# Nanobody mutants against a DUF3489 domain-containing protein

The target is a DUF3489 domain-containing protein from uncultured Roseobacter sp.

Target sequence: MTITHSSNQRTGVSGRARARPTRQAELRKLLARKSGASIAQIQKTFGWQPHTVRAAISAQRKSGSVIVRSKTDKGSMYRIVEESGSQ

Starting nanobody, numbered sequentially along the chain: QVQLQESGGGLVQAGGSLRLSCAASGNLSGLYQWGWYRQAPGKEREFVASIDRSGIIDYADSVKGRFTISRDNAKNTVYLQMNSLKPEDTAVYYCAVVEKSPYRPGYFKPYWGQGTQVTVSS

Modelled complex:
């Protein structure tokens, strides 16, 4: 279970301020670039282990995003080609 | 331009099986990834399975071990074999394909079918 900071970090109260983007929101932005991102690039950007990166990509798919994996000469790249229908 | 036609949905009892098909037609030269998604009433669309041009397959955790995605290149058709069906699998199932653009390098375009209803009764 991921525990957020402090017991006062319940939702609803801080939503008006310019809240820091969630890790998933940051990842979504990275994957939405035309170049996408490799596992290694995501690891470097977020400081994650490879298995954490794969789990995070899986979570993007679970929310309904269409993600492609393409091979390049630098390895596999992941890219969101359609976000979930919630926008 | 790609047209997709899903088939094989229906009503089945829990524990049963169905096989969905998605036949692609039109200009198929750029197809890169094939997938299945589903949407239950009142829920967001969710990923089910995908297979890419290299044969790499991914599944949602909720269907691993029960569902199998496959392709028949000669028929331009992707399949979803659904075994051990549960009431929670009830949804409209959509086929999606992703085209890699022949005109804009690095650009991808998704296409969607109309959906086929799967209903699993207890």

All structures here, and all gains, losses and ties in binding, are computed rather than measured.

## The CDR loops and the target's basic residues

R104K alters the nanobody's CDR3, where Arg104 lies near the like-charged target Lys34. Compared with the template (the best design so far), does this mutant have improved predicted binding?

No, it is on a par, and the template stays. Lys104 makes no steady contact, so exchanging one positive charge for another seems to matter little.

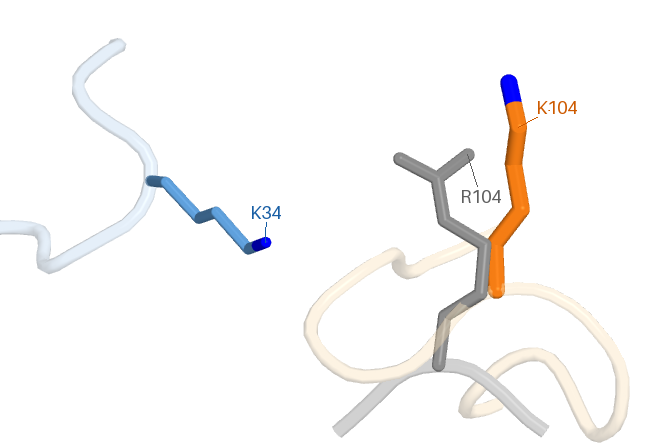
R104K near target Lys34, with the old side chain gray, the new one orange and target residues blue. Throughout, dashed lines are the polar contacts of just the one model drawn; the text follows the consensus of the predictions, so the two can differ.

Assume D58F is introduced in CDR2, removing Asp58's salt bridge with target Arg61. Is binding predicted to drop?

No, it is predicted to rise, and this mutant becomes the template. Phe58 packs against target Arg61 and Arg69. An aromatic face can lie against an arginine's flat, charged tip, which probably outweighs the lost salt bridge.

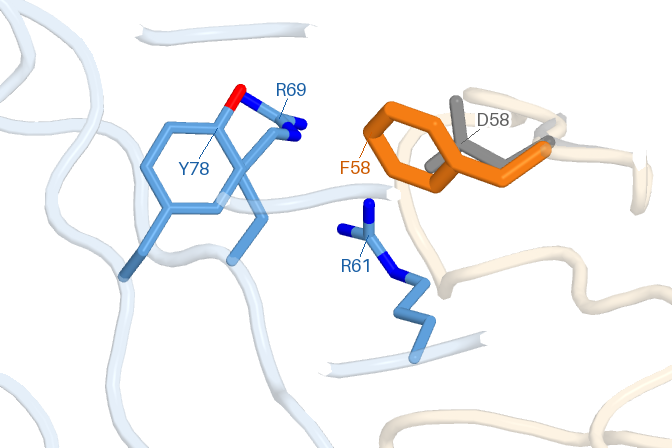
D58F with target Arg61, Arg69 and Tyr78.

In CDR1, Gln33 hydrogen-bonds to the target's Ile67 backbone and rests on Val68, while CDR2's Ser54 grazes target Arg69. Do Q33R and S54N together leave predicted binding unchanged?

No, it falls sharply. No reliable pose emerges, so contacts cannot explain the loss. A positive charge at 33 may suit this arginine-bearing surface poorly, but either mutation could be responsible.

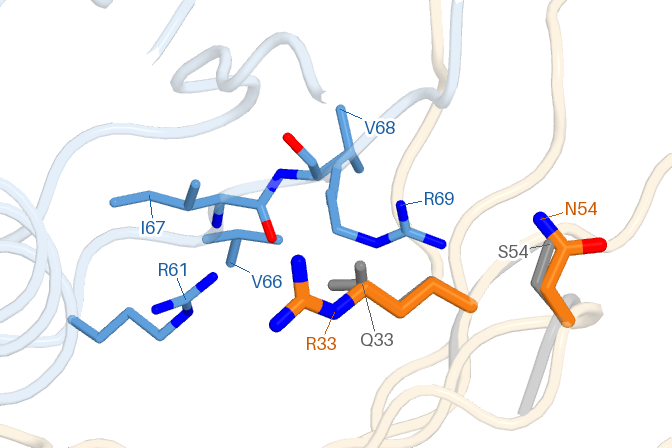
The Q33R, S54N mutant laid onto the template's pose, with target Arg61 and Val66 through Arg69.

Y107Q replaces a CDR3 tyrosine that hydrogen-bonds to and lies against target Lys34. Would dropping it from the panel mean missing a better binder?

No, it is predicted to bind about the same. Gln107 only brushes target Lys34 and Arg79, suggesting that the tyrosine's hold on Lys34 contributes little.

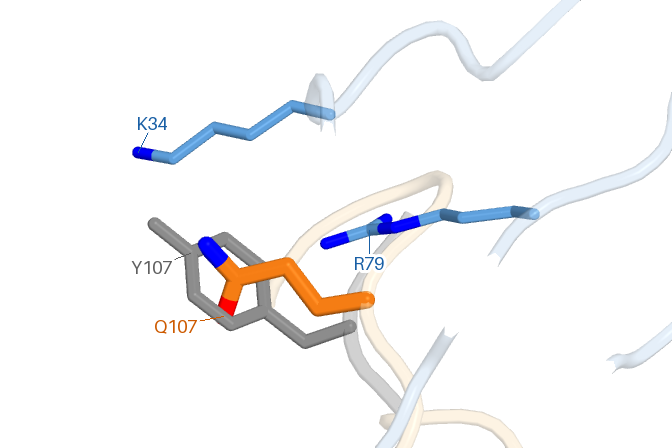
Y107Q with target Lys34 and Arg79.

Q33D replaces the glutamine touching target Ile67 and Val68, and F58S replaces the ring against target Arg61 and Arg69. Does this pair improve predicted binding over the template?

No, it declines steeply. Asp33 hardly reaches Ile67 or Val68, and Ser58 keeps only a faint contact with Arg61. Both shorter side chains probably leave gaps, though their shares of the loss cannot be separated.

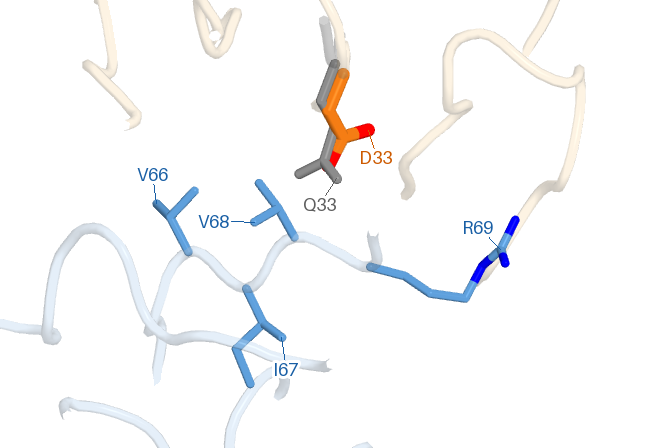
Q33D with target Val66, Ile67, Val68 and Arg69.

CDR2's Ile56 leans on target Arg69, and CDR3's Val98 on target Val68 and Val81. Assume I56T and V98L are introduced. Is binding predicted to drop?

Yes, it is predicted to drop. Yet Thr56 keeps its packing and adds a hydrogen bond to Arg69, Leu98 additionally reaches target Val66, and nanobody Tyr32 now meets Val68. These added contacts do not explain the decline.

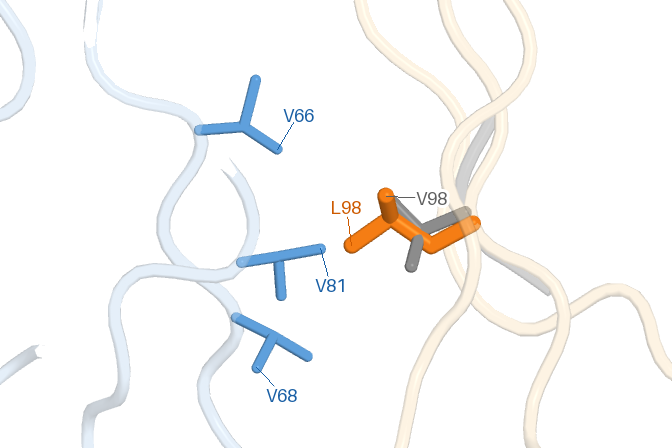
V98L with target Val66, Val68 and Val81.

D52L removes a CDR2 salt bridge with target Arg69, while F58I replaces the ring touching both Arg61 and Arg69. Is predicted binding unchanged?

No, it goes down. Leu52 packs against Arg69, but Ile58 reaches only Arg61, and nanobody Ile56 loses its Arg69 contact. That arginine is left without its charge partner or its aromatic neighbor, and either loss could matter.

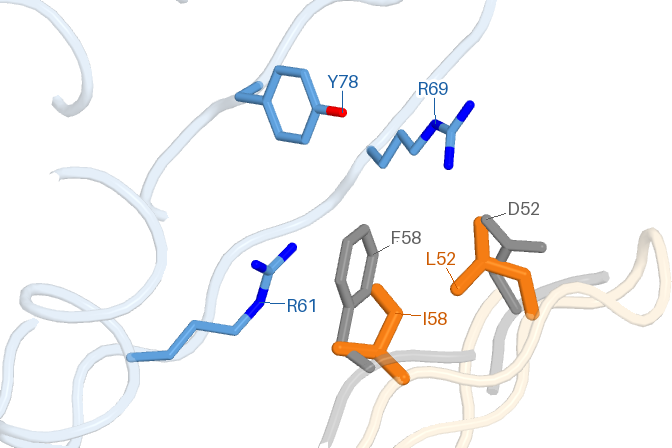
F58I and D52L with target Arg61, Arg69 and Tyr78.

## CDR3, its neighbors and the target's strands

S54N changes the serine at the fringe of target Arg69, and P110R changes a CDR3 proline resting on target Glu82. Would skipping this mutant mean missing a better binder?

No, predicted binding is far worse, with no dependable pose. Arginine might seem a natural partner for Glu82, but losing proline's rigidity could unsettle the loop. S54N, present in both mutants so far that lack a pose, is also a suspect.

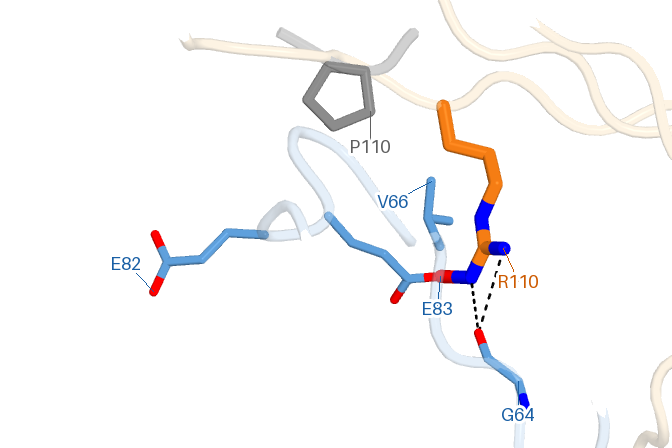
P110R with target Gly64, Val66, Glu82 and Glu83.

Q33M replaces the glutamine bonded to the target's Ile67 backbone, and G106Y enlarges a CDR3 glycine whose backbone bonds to target Arg79. Does the pair beat the template in predicted binding?

No, the two are on a par. Met33 trades the hydrogen bond for packing on Ile67 and Val68. Tyr106 keeps the backbone bond and adds contact with target Lys34 and Ser35. Both seem tolerated, although opposing effects could be cancelling.

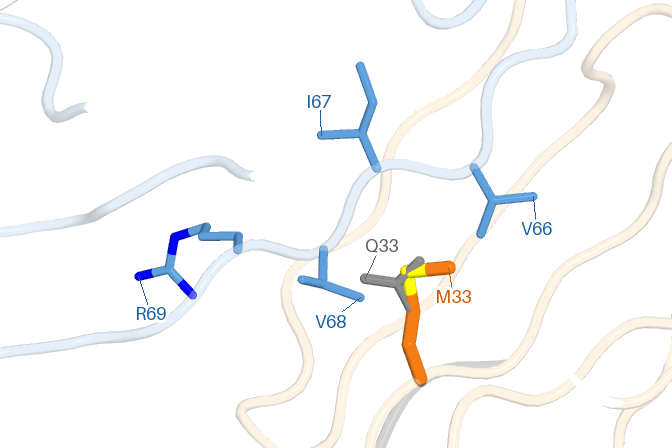
Q33M with target Val66, Ile67, Val68 and Arg69.

Ser54 only skims target Arg69, whereas CDR3's Phe108 covers target Val68 and Val81. Assume S54D and F108R are introduced. Is binding predicted to drop?

No, it is predicted to rise, and both mutations enter the template. Asp54 forms a salt bridge with Arg69, while Arg108 scarcely touches Val81. Nanobody Tyr107 leaves target Lys34 for the two valines, Tyr32 picks up Val68, and Gly106 loses its bond to target Arg79. The new salt bridge and the repacking may both help, but neither mutation is tested alone.

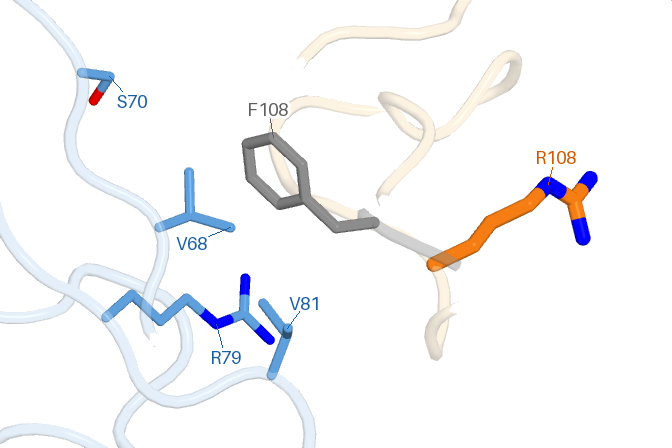
F108R with target Val68, Ser70, Arg79 and Val81.

CDR1's Tyr32 bonds to the target's Arg69 backbone and touches Val68 and Ser70, while Tyr107 now sits on target Val68 and Val81. Do Y32W and Y107W leave predicted binding unchanged?

No, it goes up, and both are carried into the template. Trp32 keeps the backbone bond and Ser70 contact but gives up Val68. Trp107 spans Val68, Ser70 and Val81. Larger rings plausibly cover these strands better, though the credit belongs to the pair.

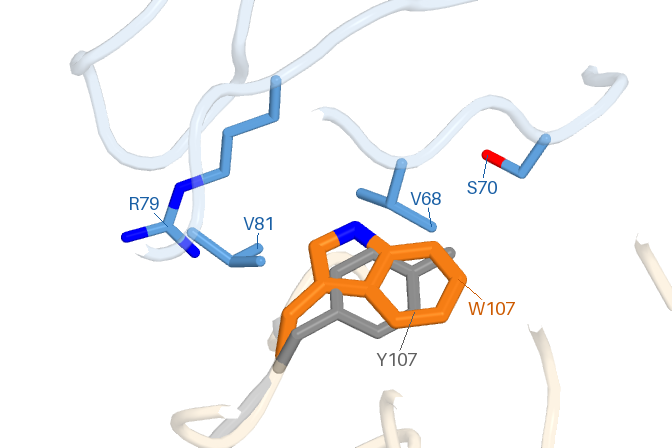
Y107W with target Val68, Ser70, Arg79 and Val81.

## Position 58 and the target's arginines

In the current template, Phe58 contacts target Arg61, Arg69 and Tyr78. Would leaving F58N out of the panel mean missing a better binder?

No, predicted binding declines. Asn58 touches only Arg61, and nanobody Gln33 loses a hydrogen bond it has been making to the Arg69 backbone. A small polar side chain apparently cannot bridge the three residues.

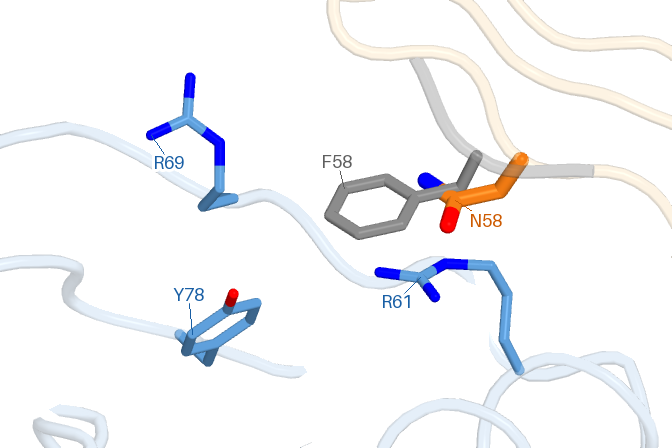
F58N with target Arg61, Arg69 and Tyr78.

F58L puts a nonpolar leucine in place of the same ring against target Arg61, Arg69 and Tyr78. Does it improve on the template's predicted binding?

No, it declines. Leu58 makes only glancing contact with Arg61, and Gln33 again loses its bond to Arg69. Hydrophobicity alone seems insufficient. A need for a broad aromatic face would fit the results with aspartate, serine, isoleucine and asparagine too.

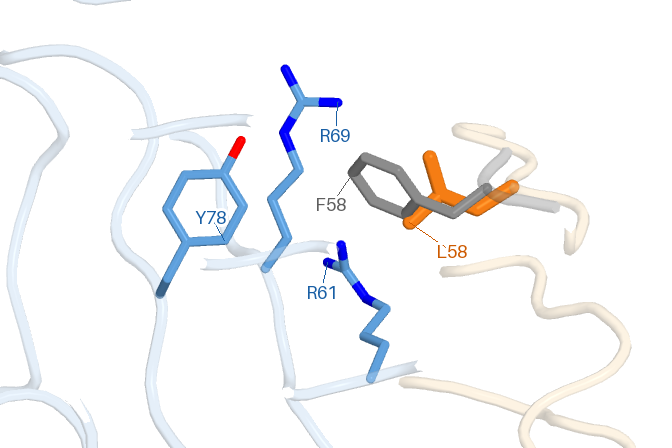
F58L with target Arg61, Arg69 and Tyr78.

## Around target Val66 and Glu82

Gln33 bonds to the backbone of target Ile67 and Arg69 and rests on Val68. Assume Q33F is introduced. Is binding predicted to drop?

No, it is predicted to stay level. Phe33 gives up both hydrogen bonds and packs against target Val66 and Val68. As with methionine, nonpolar contact appears to compensate, whereas both mutants carrying a charge here, each with a second mutation, fare badly.

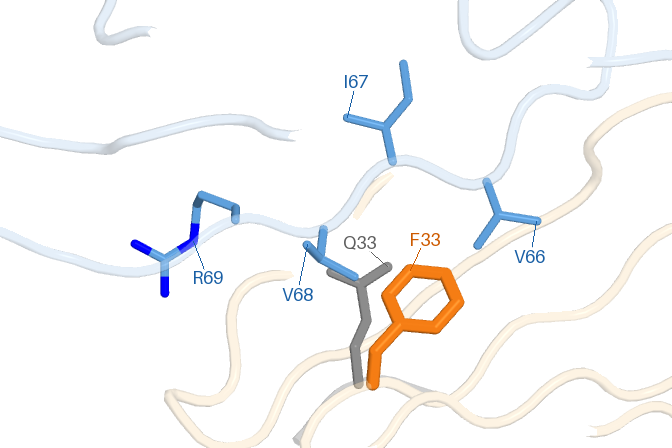
Q33F with target Val66, Ile67, Val68 and Arg69.

K109R changes a CDR3 lysine that just brushes target Val81. Does it leave predicted binding unchanged?

Yes, essentially, and the template is kept. Arg109 gains a salt bridge with target Glu82, but such a pair may add little if it stays exposed to water.

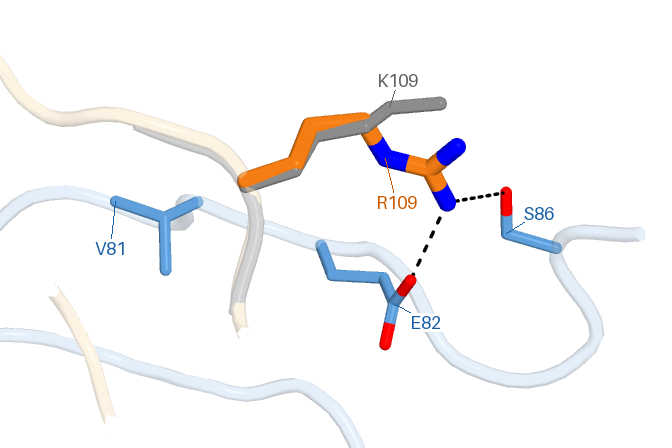
K109R with target Val81, Glu82 and Ser86.

P110N replaces the proline, now nestled against target Val66, Val81 and Glu82. Would omitting this mutant mean missing a better binder?

No, predicted binding is far worse, and no credible pose is found. This mutation acts alone and echoes the mutant containing P110R. Proline probably both shapes CDR3 and supplies compact nonpolar packing.

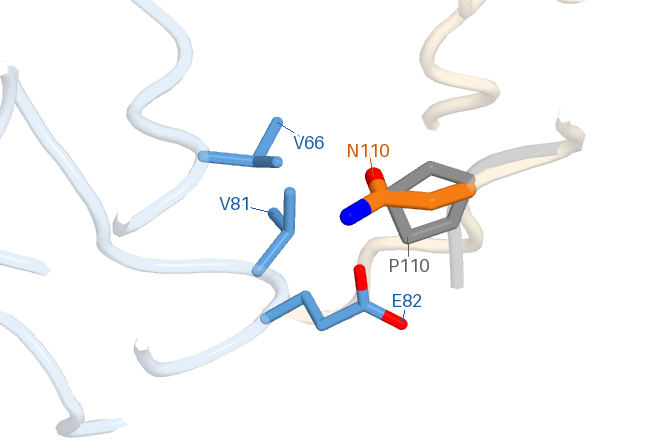
The P110N mutant laid onto the template's pose, with target Val66, Val81 and Glu82.

## The whole interface

The best design carries Y32W, S54D, D58F, Y107W and F108R. It is predicted to bind far better than the starting nanobody, with a confidently modelled interface.

Its sequence is: QVQLQESGGGLVQAGGSLRLSCAASGNLSGLWQWGWYRQAPGKEREFVASIDRDGIIFYADSVKGRFTISRDNAKNTVYLQMNSLKPEDTAVYYCAVVEKSPYRPGWRKPYWGQGTQVTVSS

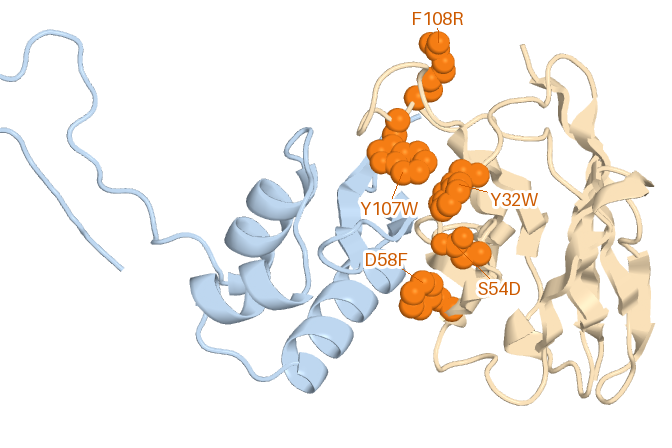
The final complex, with the target pale blue, the nanobody pale orange and side chains that differ from the start as orange spheres.

Around target Arg61 and Arg69, the predictions favor an aromatic ring plus negative charge. Nanobody Phe58 bridges both arginines and target Tyr78, while Asp52 and Asp54 pair with Arg69 and Ile56 packs against it. The ring has the firmest support, since the aspartates are changed only alongside other mutations.

Over target Val66, Val68, Ser70 and Val81, the predictions favor nonpolar cover from nanobody Trp32, Val98, Trp107 and Pro110. Position 33 accepts glutamine, methionine or phenylalanine. The framework's Tyr37, Arg45, Phe47 and Trp112 also contact the target, but their importance is untested.

The predictions argue most clearly against replacing Pro110 or putting a smaller, nonaromatic side chain at 58. Charge at 33, asparagine at 54 and the combination of I56T with V98L are suspect on the evidence of double mutants. Extra contacts with target Lys34 or Glu82 bring no predicted gain.